# Substitutions in a nanobody designed against MsrB

The binder covers a surface of bacterial peptide methionine sulfoxide reductase MsrB where loops meet several strands, mixing aromatic side chains with charged ones. The binder is a 118-residue nanobody that reaches this surface with its three variable loops (CDR1, CDR2 and CDR3) and part of its framework.

Target sequence: MKGKDKIIRTEQEWKNILTPEQYTILREKGTERPFTGKYDLFFEPGTYVCAGCGHELFISDSKFNSGCGWPAFDAPVEKSAIEYKKDKGFGMMRVEILCSNCGGHLGHVFNDGPTETGERYCVNSASLNFKEEETKE

Starting nanobody: QVQLQESGGGLVQAGGSLRLSCAGSGRTISTYDMAWFRQAPGKEREFVSSIDWSGSYTVYRDSVKGRFTIARDNAANAVYLQMNSLKPEDTAVYYCAAGDFILGRAYWGQGTQVTVSS

All structures and outcomes here are computed, and none is confirmed by experiment. Numbering runs sequentially along each chain and follows no antibody scheme. Each trial makes substitutions in the parent sequence, meaning the best design so far, and is compared with it.

1. D33I replaces a CDR1 aspartate that forms a salt bridge with target R33 and rests against target P34. The variant is predicted to bind worse and is set aside. No reliable complex emerges, but isoleucine cannot pair with arginine's charge, so the missing salt bridge is a likely cause.

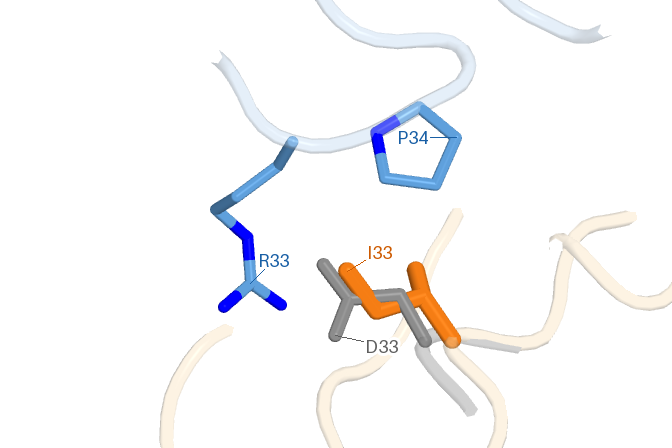
D33I beside target R33 and P34, with the old side chain in gray, the new one in orange and target residues in blue. Here and below, any dashes link polar atoms that lie close in one sampled model; the text counts only contacts that most of the models share.

2. D52Q changes a CDR2 aspartate that also lies against target R33 and pairs with its charge. When it is modeled, the complex is essentially unaffected, and the parent sequence stays. Glutamine keeps the contact without the salt bridge, suggesting that this particular charge pair is dispensable.

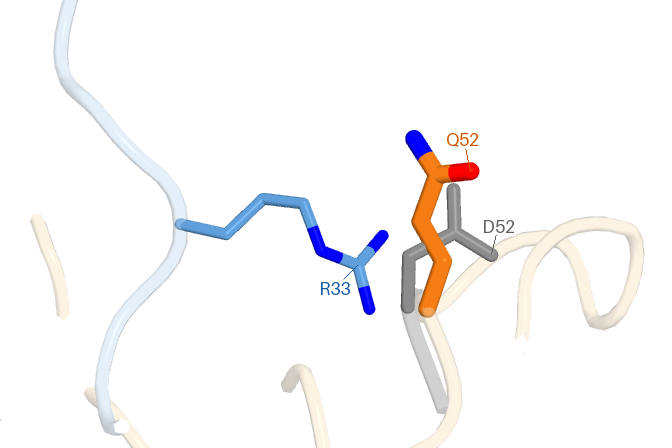
D52Q beside target R33.

3. A106L enlarges a CDR3 alanine tucked against target F35 and C68. We expect weaker binding than the parent sequence's, so alanine stays. The variant's placement is uncertain; leucine's branched side chain probably needs more room than these target loops leave.

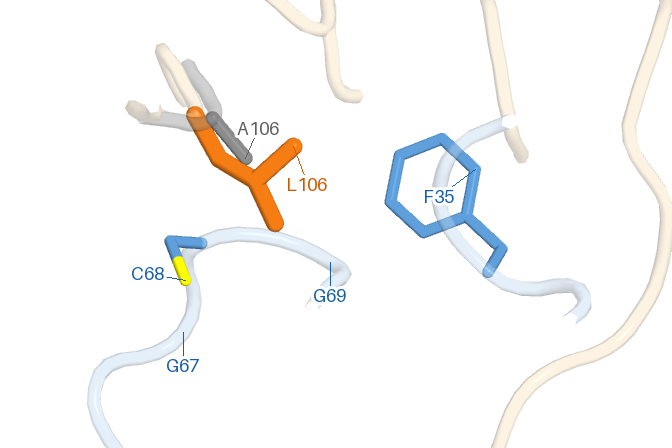
A106L with target F35, G67, C68 and G69.

4. G99R+R105W alters CDR3, where binder G99 grazes target P34 and F35, and binder R105 forms a salt bridge with target D112 while sitting near the like charge of target R120. The variant performs worse in prediction and is dropped, with no dependable structure to inspect. Crowding at position 99 or the lost charge pair could each be responsible.

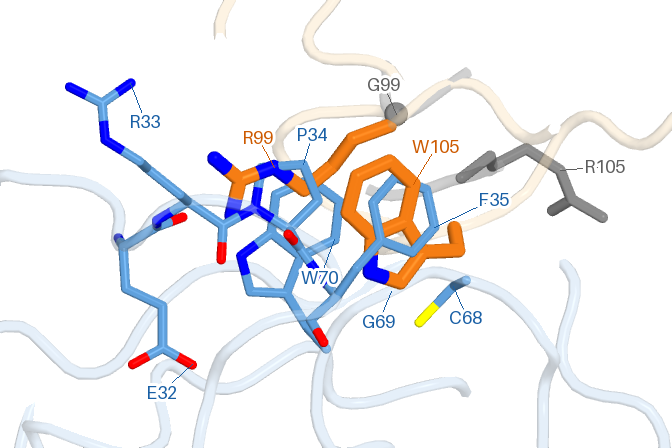
G99R+R105W laid onto the parent sequence's pose, with target residues including R33, P34, F35 and W70.

5. G104W adds a side chain to a CDR3 glycine whose contact is a backbone hydrogen bond to target R120. This variant is predicted to bind far better and becomes the parent sequence. The tryptophan keeps that bond, nestles among target T31, W70, G107, H108, F110, C122, V123 and N124, and hydrogen-bonds to target H108. Its broad ring apparently fills a pocket that glycine leaves empty, burying enough surface to outweigh a lost contact between binder F47 and target T36.

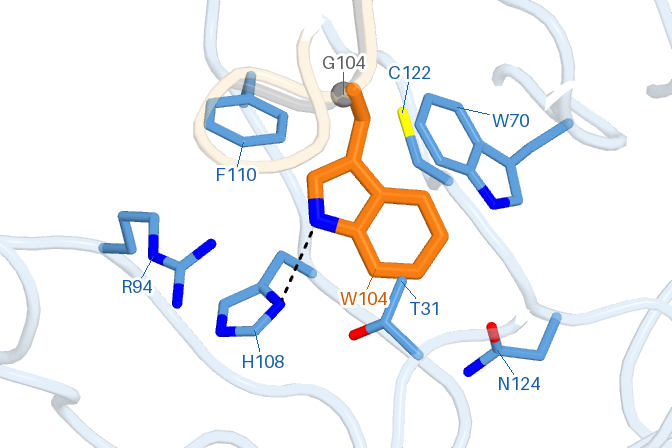
G104W with target T31, W70, R94, H108, F110, C122 and N124.

6. W53P+A106G changes a CDR2 tryptophan that only brushes target R33 and the CDR3 alanine against target F35 and C68. The modeled complex is stabilized, and both substitutions carry forward. The proline still brushes target R33, and the glycine skims target G67 and C68. In the binder's framework, F37 gains contact with target L41 and F47 regains target T36. The nanobody may be settling more snugly, though neither substitution can take the credit alone.

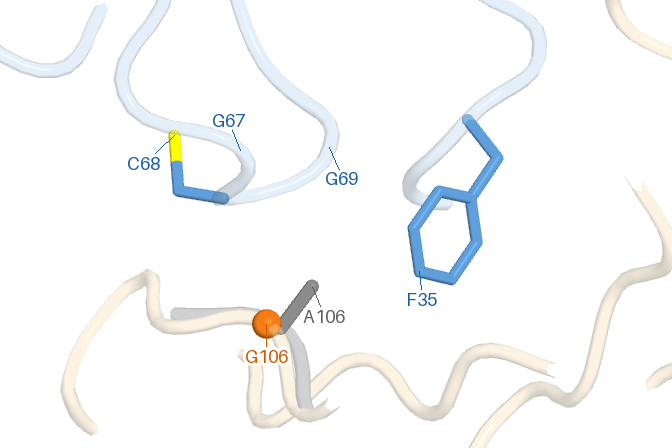
A106G with target F35, G67, C68 and G69.

7. F101T replaces a CDR3 phenylalanine lying against target W70 and F90. We expect stronger binding, and the substitution joins the parent sequence. Threonine keeps target W70 and exchanges target F90 for P34. A compact side chain may fit this spot more comfortably than an aromatic ring.

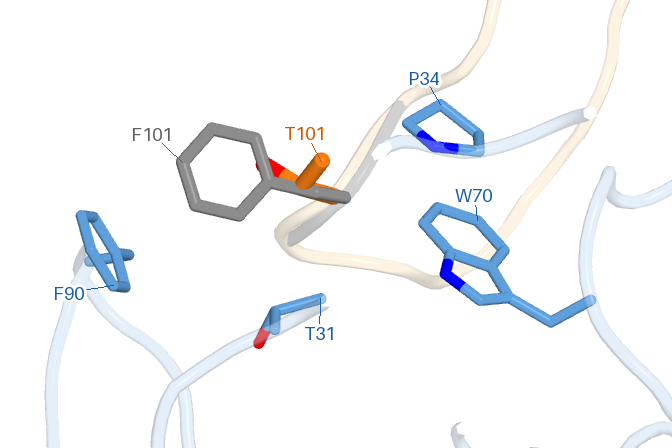
F101T with target T31, P34, W70 and F90.

8. D52A+G99D changes binder D52, now only lightly touching target R33, and binder G99, at the edge of target P34 and F35. Predicted performance is far worse, so the pair is discarded. No convincing complex forms. Since position 52 gives up its charge harmlessly in trial 2, suspicion falls on aspartate beside nonpolar target residues, but the pairing leaves this unproven.

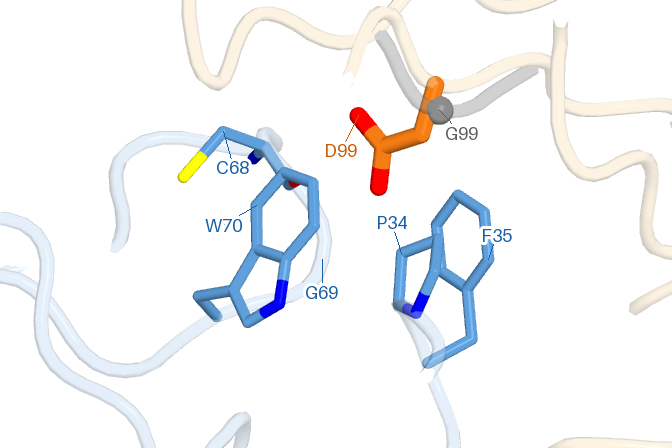
G99D with target P34, F35, C68, G69 and W70.

9. A97D puts a carboxylate at the base of CDR3, where alanine meets target F35. The variant is predicted to bind far worse and is not kept. Its contacts cannot be read reliably, but pressing a charge against a phenyl ring would strip away its water without supplying a partner, a plausible penalty.

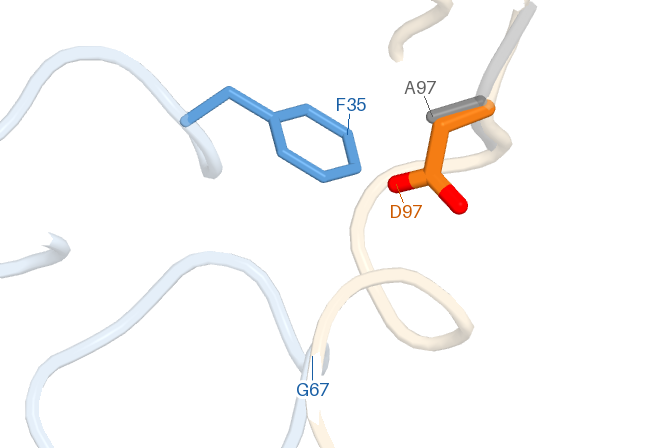
A97D laid onto the parent sequence's pose, near target F35 and G67.

10. D100W replaces a CDR3 aspartate that has only glancing contact with target W70. In the model, the complex is greatly destabilized, and aspartate stays. There is no trustworthy new arrangement, and the old contact is too slight to explain the loss.

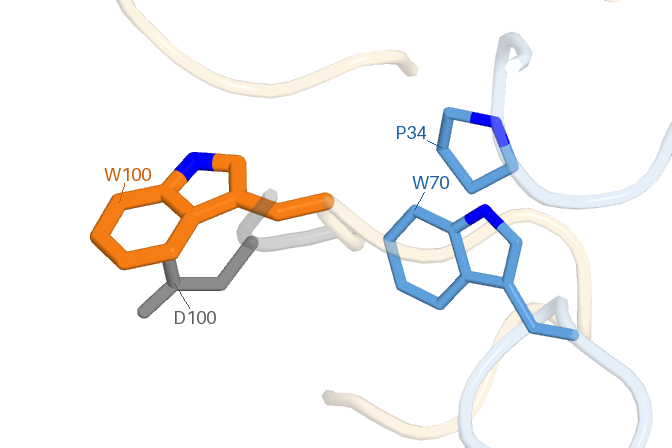
D100W laid onto the parent sequence's pose, near target P34 and W70.

11. D100Y puts a smaller, more polar aromatic in place of the same aspartate near target W70. Expected binding is far weaker than that of the parent sequence, which stands. Again the binder has no well-defined placement. The aspartate may support the shape of CDR3, or either ring may simply be too bulky.

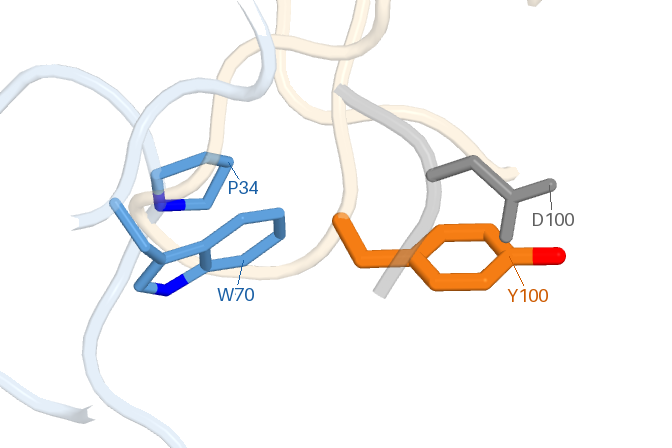
D100Y laid onto the parent sequence's pose, near target P34 and W70.

12. G106S adds a small polar side chain to the binder glycine skimming target G67 and C68. It performs worse in prediction and is dropped. Serine touches target F35 and C68 and hydrogen-bonds to the backbone of target G67, while binder F37 loses target L41. The local gains may come at the expense of how the framework sits.

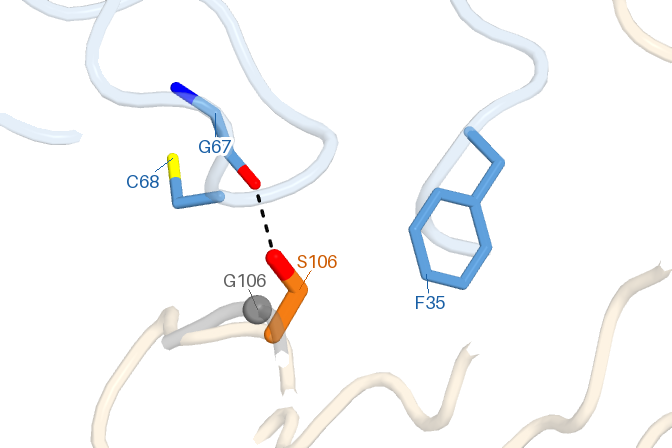
G106S with target F35, G67 and C68.

13. R105E+G106R reverses the binder charge paired with target D112 and puts arginine in place of the glycine near target G67 and C68. The variant is predicted to bind far worse and is rejected, with no credible bound structure. Repulsion from target D112 and crowding at position 106 are both reasonable explanations.

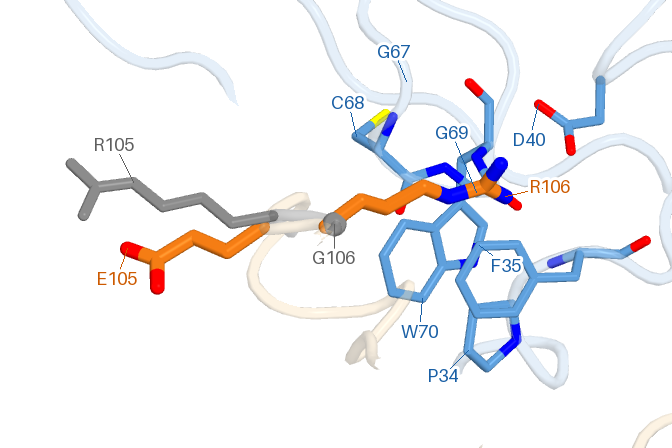
R105E+G106R laid onto the parent sequence's pose, with target residues including F35, D40, G67 and C68.

14. I102E changes a CDR3 isoleucine that leans on target F90 and makes a backbone hydrogen bond to target R94. The modeled complex is destabilized, so isoleucine remains. Glutamate preserves both contacts, which therefore do not explain the result; a charged group may just be a poorer neighbor for the aromatic ring.

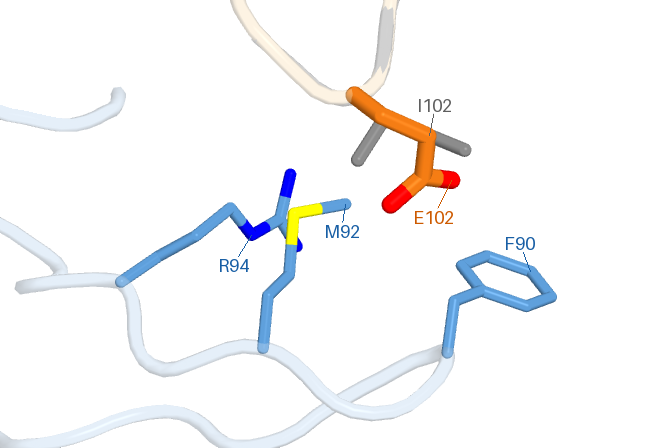
I102E with target F90, M92 and R94.

15. I102E+W104K repeats that substitution beside target F90 and replaces the binder tryptophan in the pocket around target H108. We expect weaker binding, and neither is kept. Glutamate again holds its contacts. Lysine retains target W70, H108, F110, C122 and the backbone bond to R120, and hydrogen-bonds to target T31, but loses target G107, V123, N124 and the bond to H108. Binder T101 shifts from target P34 to T31. A slender chain probably fills the pocket less well, although I102E is unfavorable alone, so lysine's share is unclear.

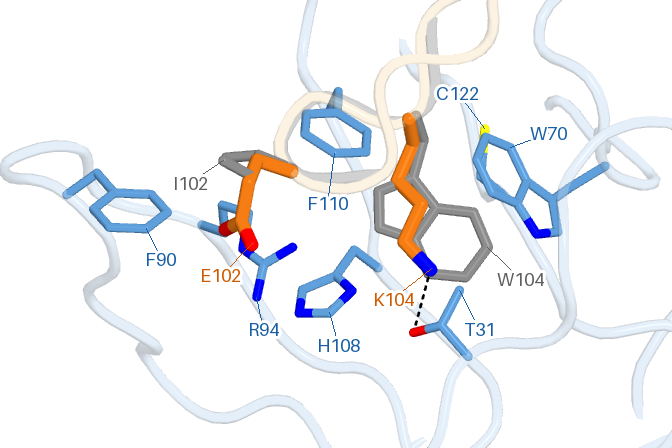
I102E+W104K with target T31, W70, F90, R94, H108, F110 and C122.

16. A35S+G106T alters a CDR1 alanine resting on target F35 and the CDR3 glycine near target G67 and C68. Its computed performance is worse, leaving the parent sequence unchanged. Serine makes no stable contact, while threonine meets target F35 and C68 and hydrogen-bonds to the latter's backbone. Binder D33 and S50 gain contacts with target R33, and binder T101 with target T31. However, binder F47 and A97 lose target F35, and binder F37 loses target L41. The nonpolar cluster seems to loosen, through either substitution or both.

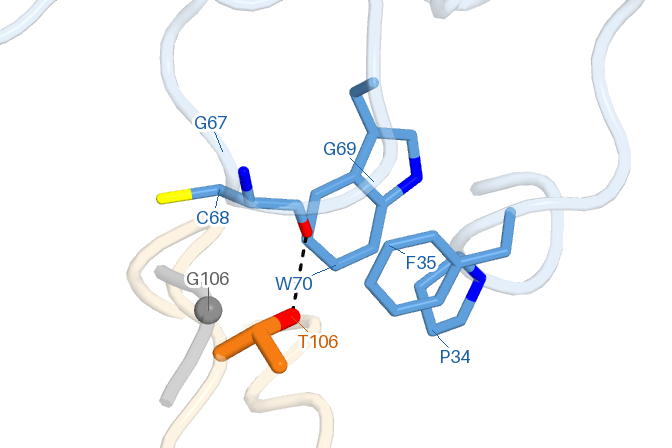
G106T with target P34, F35, G67, C68, G69 and W70.

17. T101W enlarges the CDR3 threonine that touches target P34 and W70. The variant is predicted to bind worse and is set aside. Tryptophan contacts target T31 and W70 but loses P34, while binder D52 regains its salt bridge with target R33. Together with trial 7, this suggests that large rings suit position 101 less well than threonine.

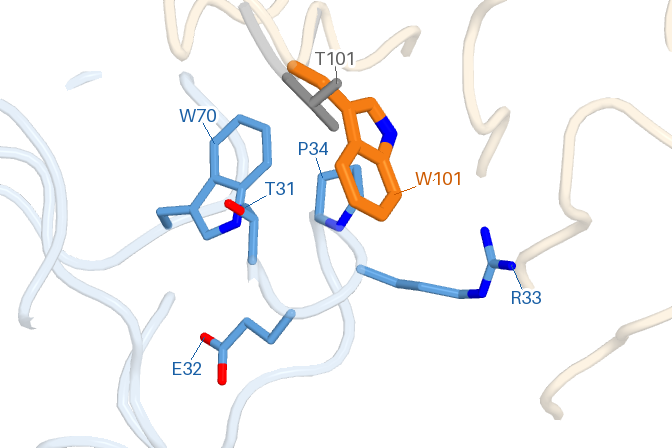
T101W with target T31, E32, R33, P34 and W70.

18. I102G removes the binder side chain resting on target F90, at the position with a backbone bond to target R94. When modeled, the complex is strongly destabilized, and isoleucine stays. No clear binding geometry remains. Glycine probably sacrifices nonpolar contact and may also make the loop too flexible.

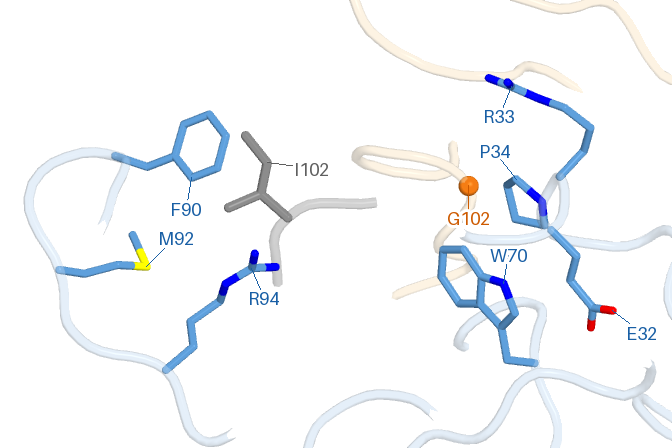
I102G laid onto the parent sequence's pose, with target residues including W70, F90, M92 and R94.

The best design overall is the parent sequence from trial 7, carrying W53P+F101T+G104W+A106G. It is predicted to bind far better than the starting nanobody, with moderate confidence in its modeled interface.

Final nanobody: QVQLQESGGGLVQAGGSLRLSCAGSGRTISTYDMAWFRQAPGKEREFVSSIDPSGSYTVYRDSVKGRFTIARDNAANAVYLQMNSLKPEDTAVYYCAAGDTILWRGYWGQGTQVTVSS

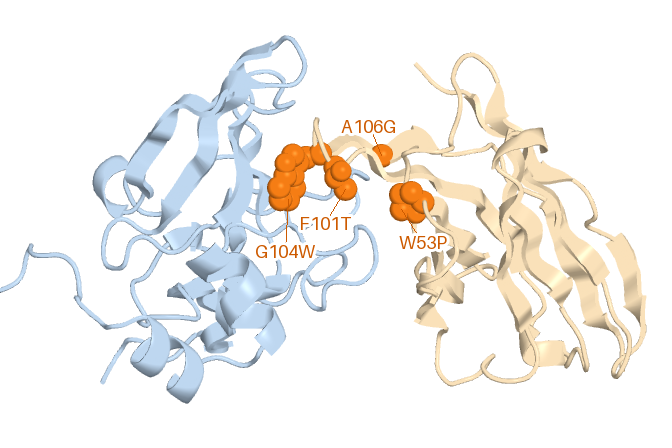
The whole final complex, with the target pale blue, the binder pale orange and side chains that differ from the start as orange spheres.

Against this target, the predictions favor above all a tryptophan at binder position 104, filling the pocket around target W70, H108 and F110. Nearby they favor compact threonine at 101 and nonpolar isoleucine at 102, with backbone hydrogen bonds from positions 102 to 104 reaching target R94 and R120. A second anchor is target F35, surrounded by small or aromatic nonpolar side chains: binder A35, F37, F47 and A97. The favored designs also keep salt bridges from binder D33 to target R33 and from binder R105 to target D112, though R105 is never changed alone.

The predictions argue against charge at binder positions 97 and 102, glycine at 102, and large rings at 100 and 101. They favor keeping aspartate at 100, minimal bulk at 106 and, on the weaker evidence of paired substitutions, glycine at 99. Extra hydrogen bonds appear to be a poor trade when they disturb the nonpolar contacts around target F35 and L41.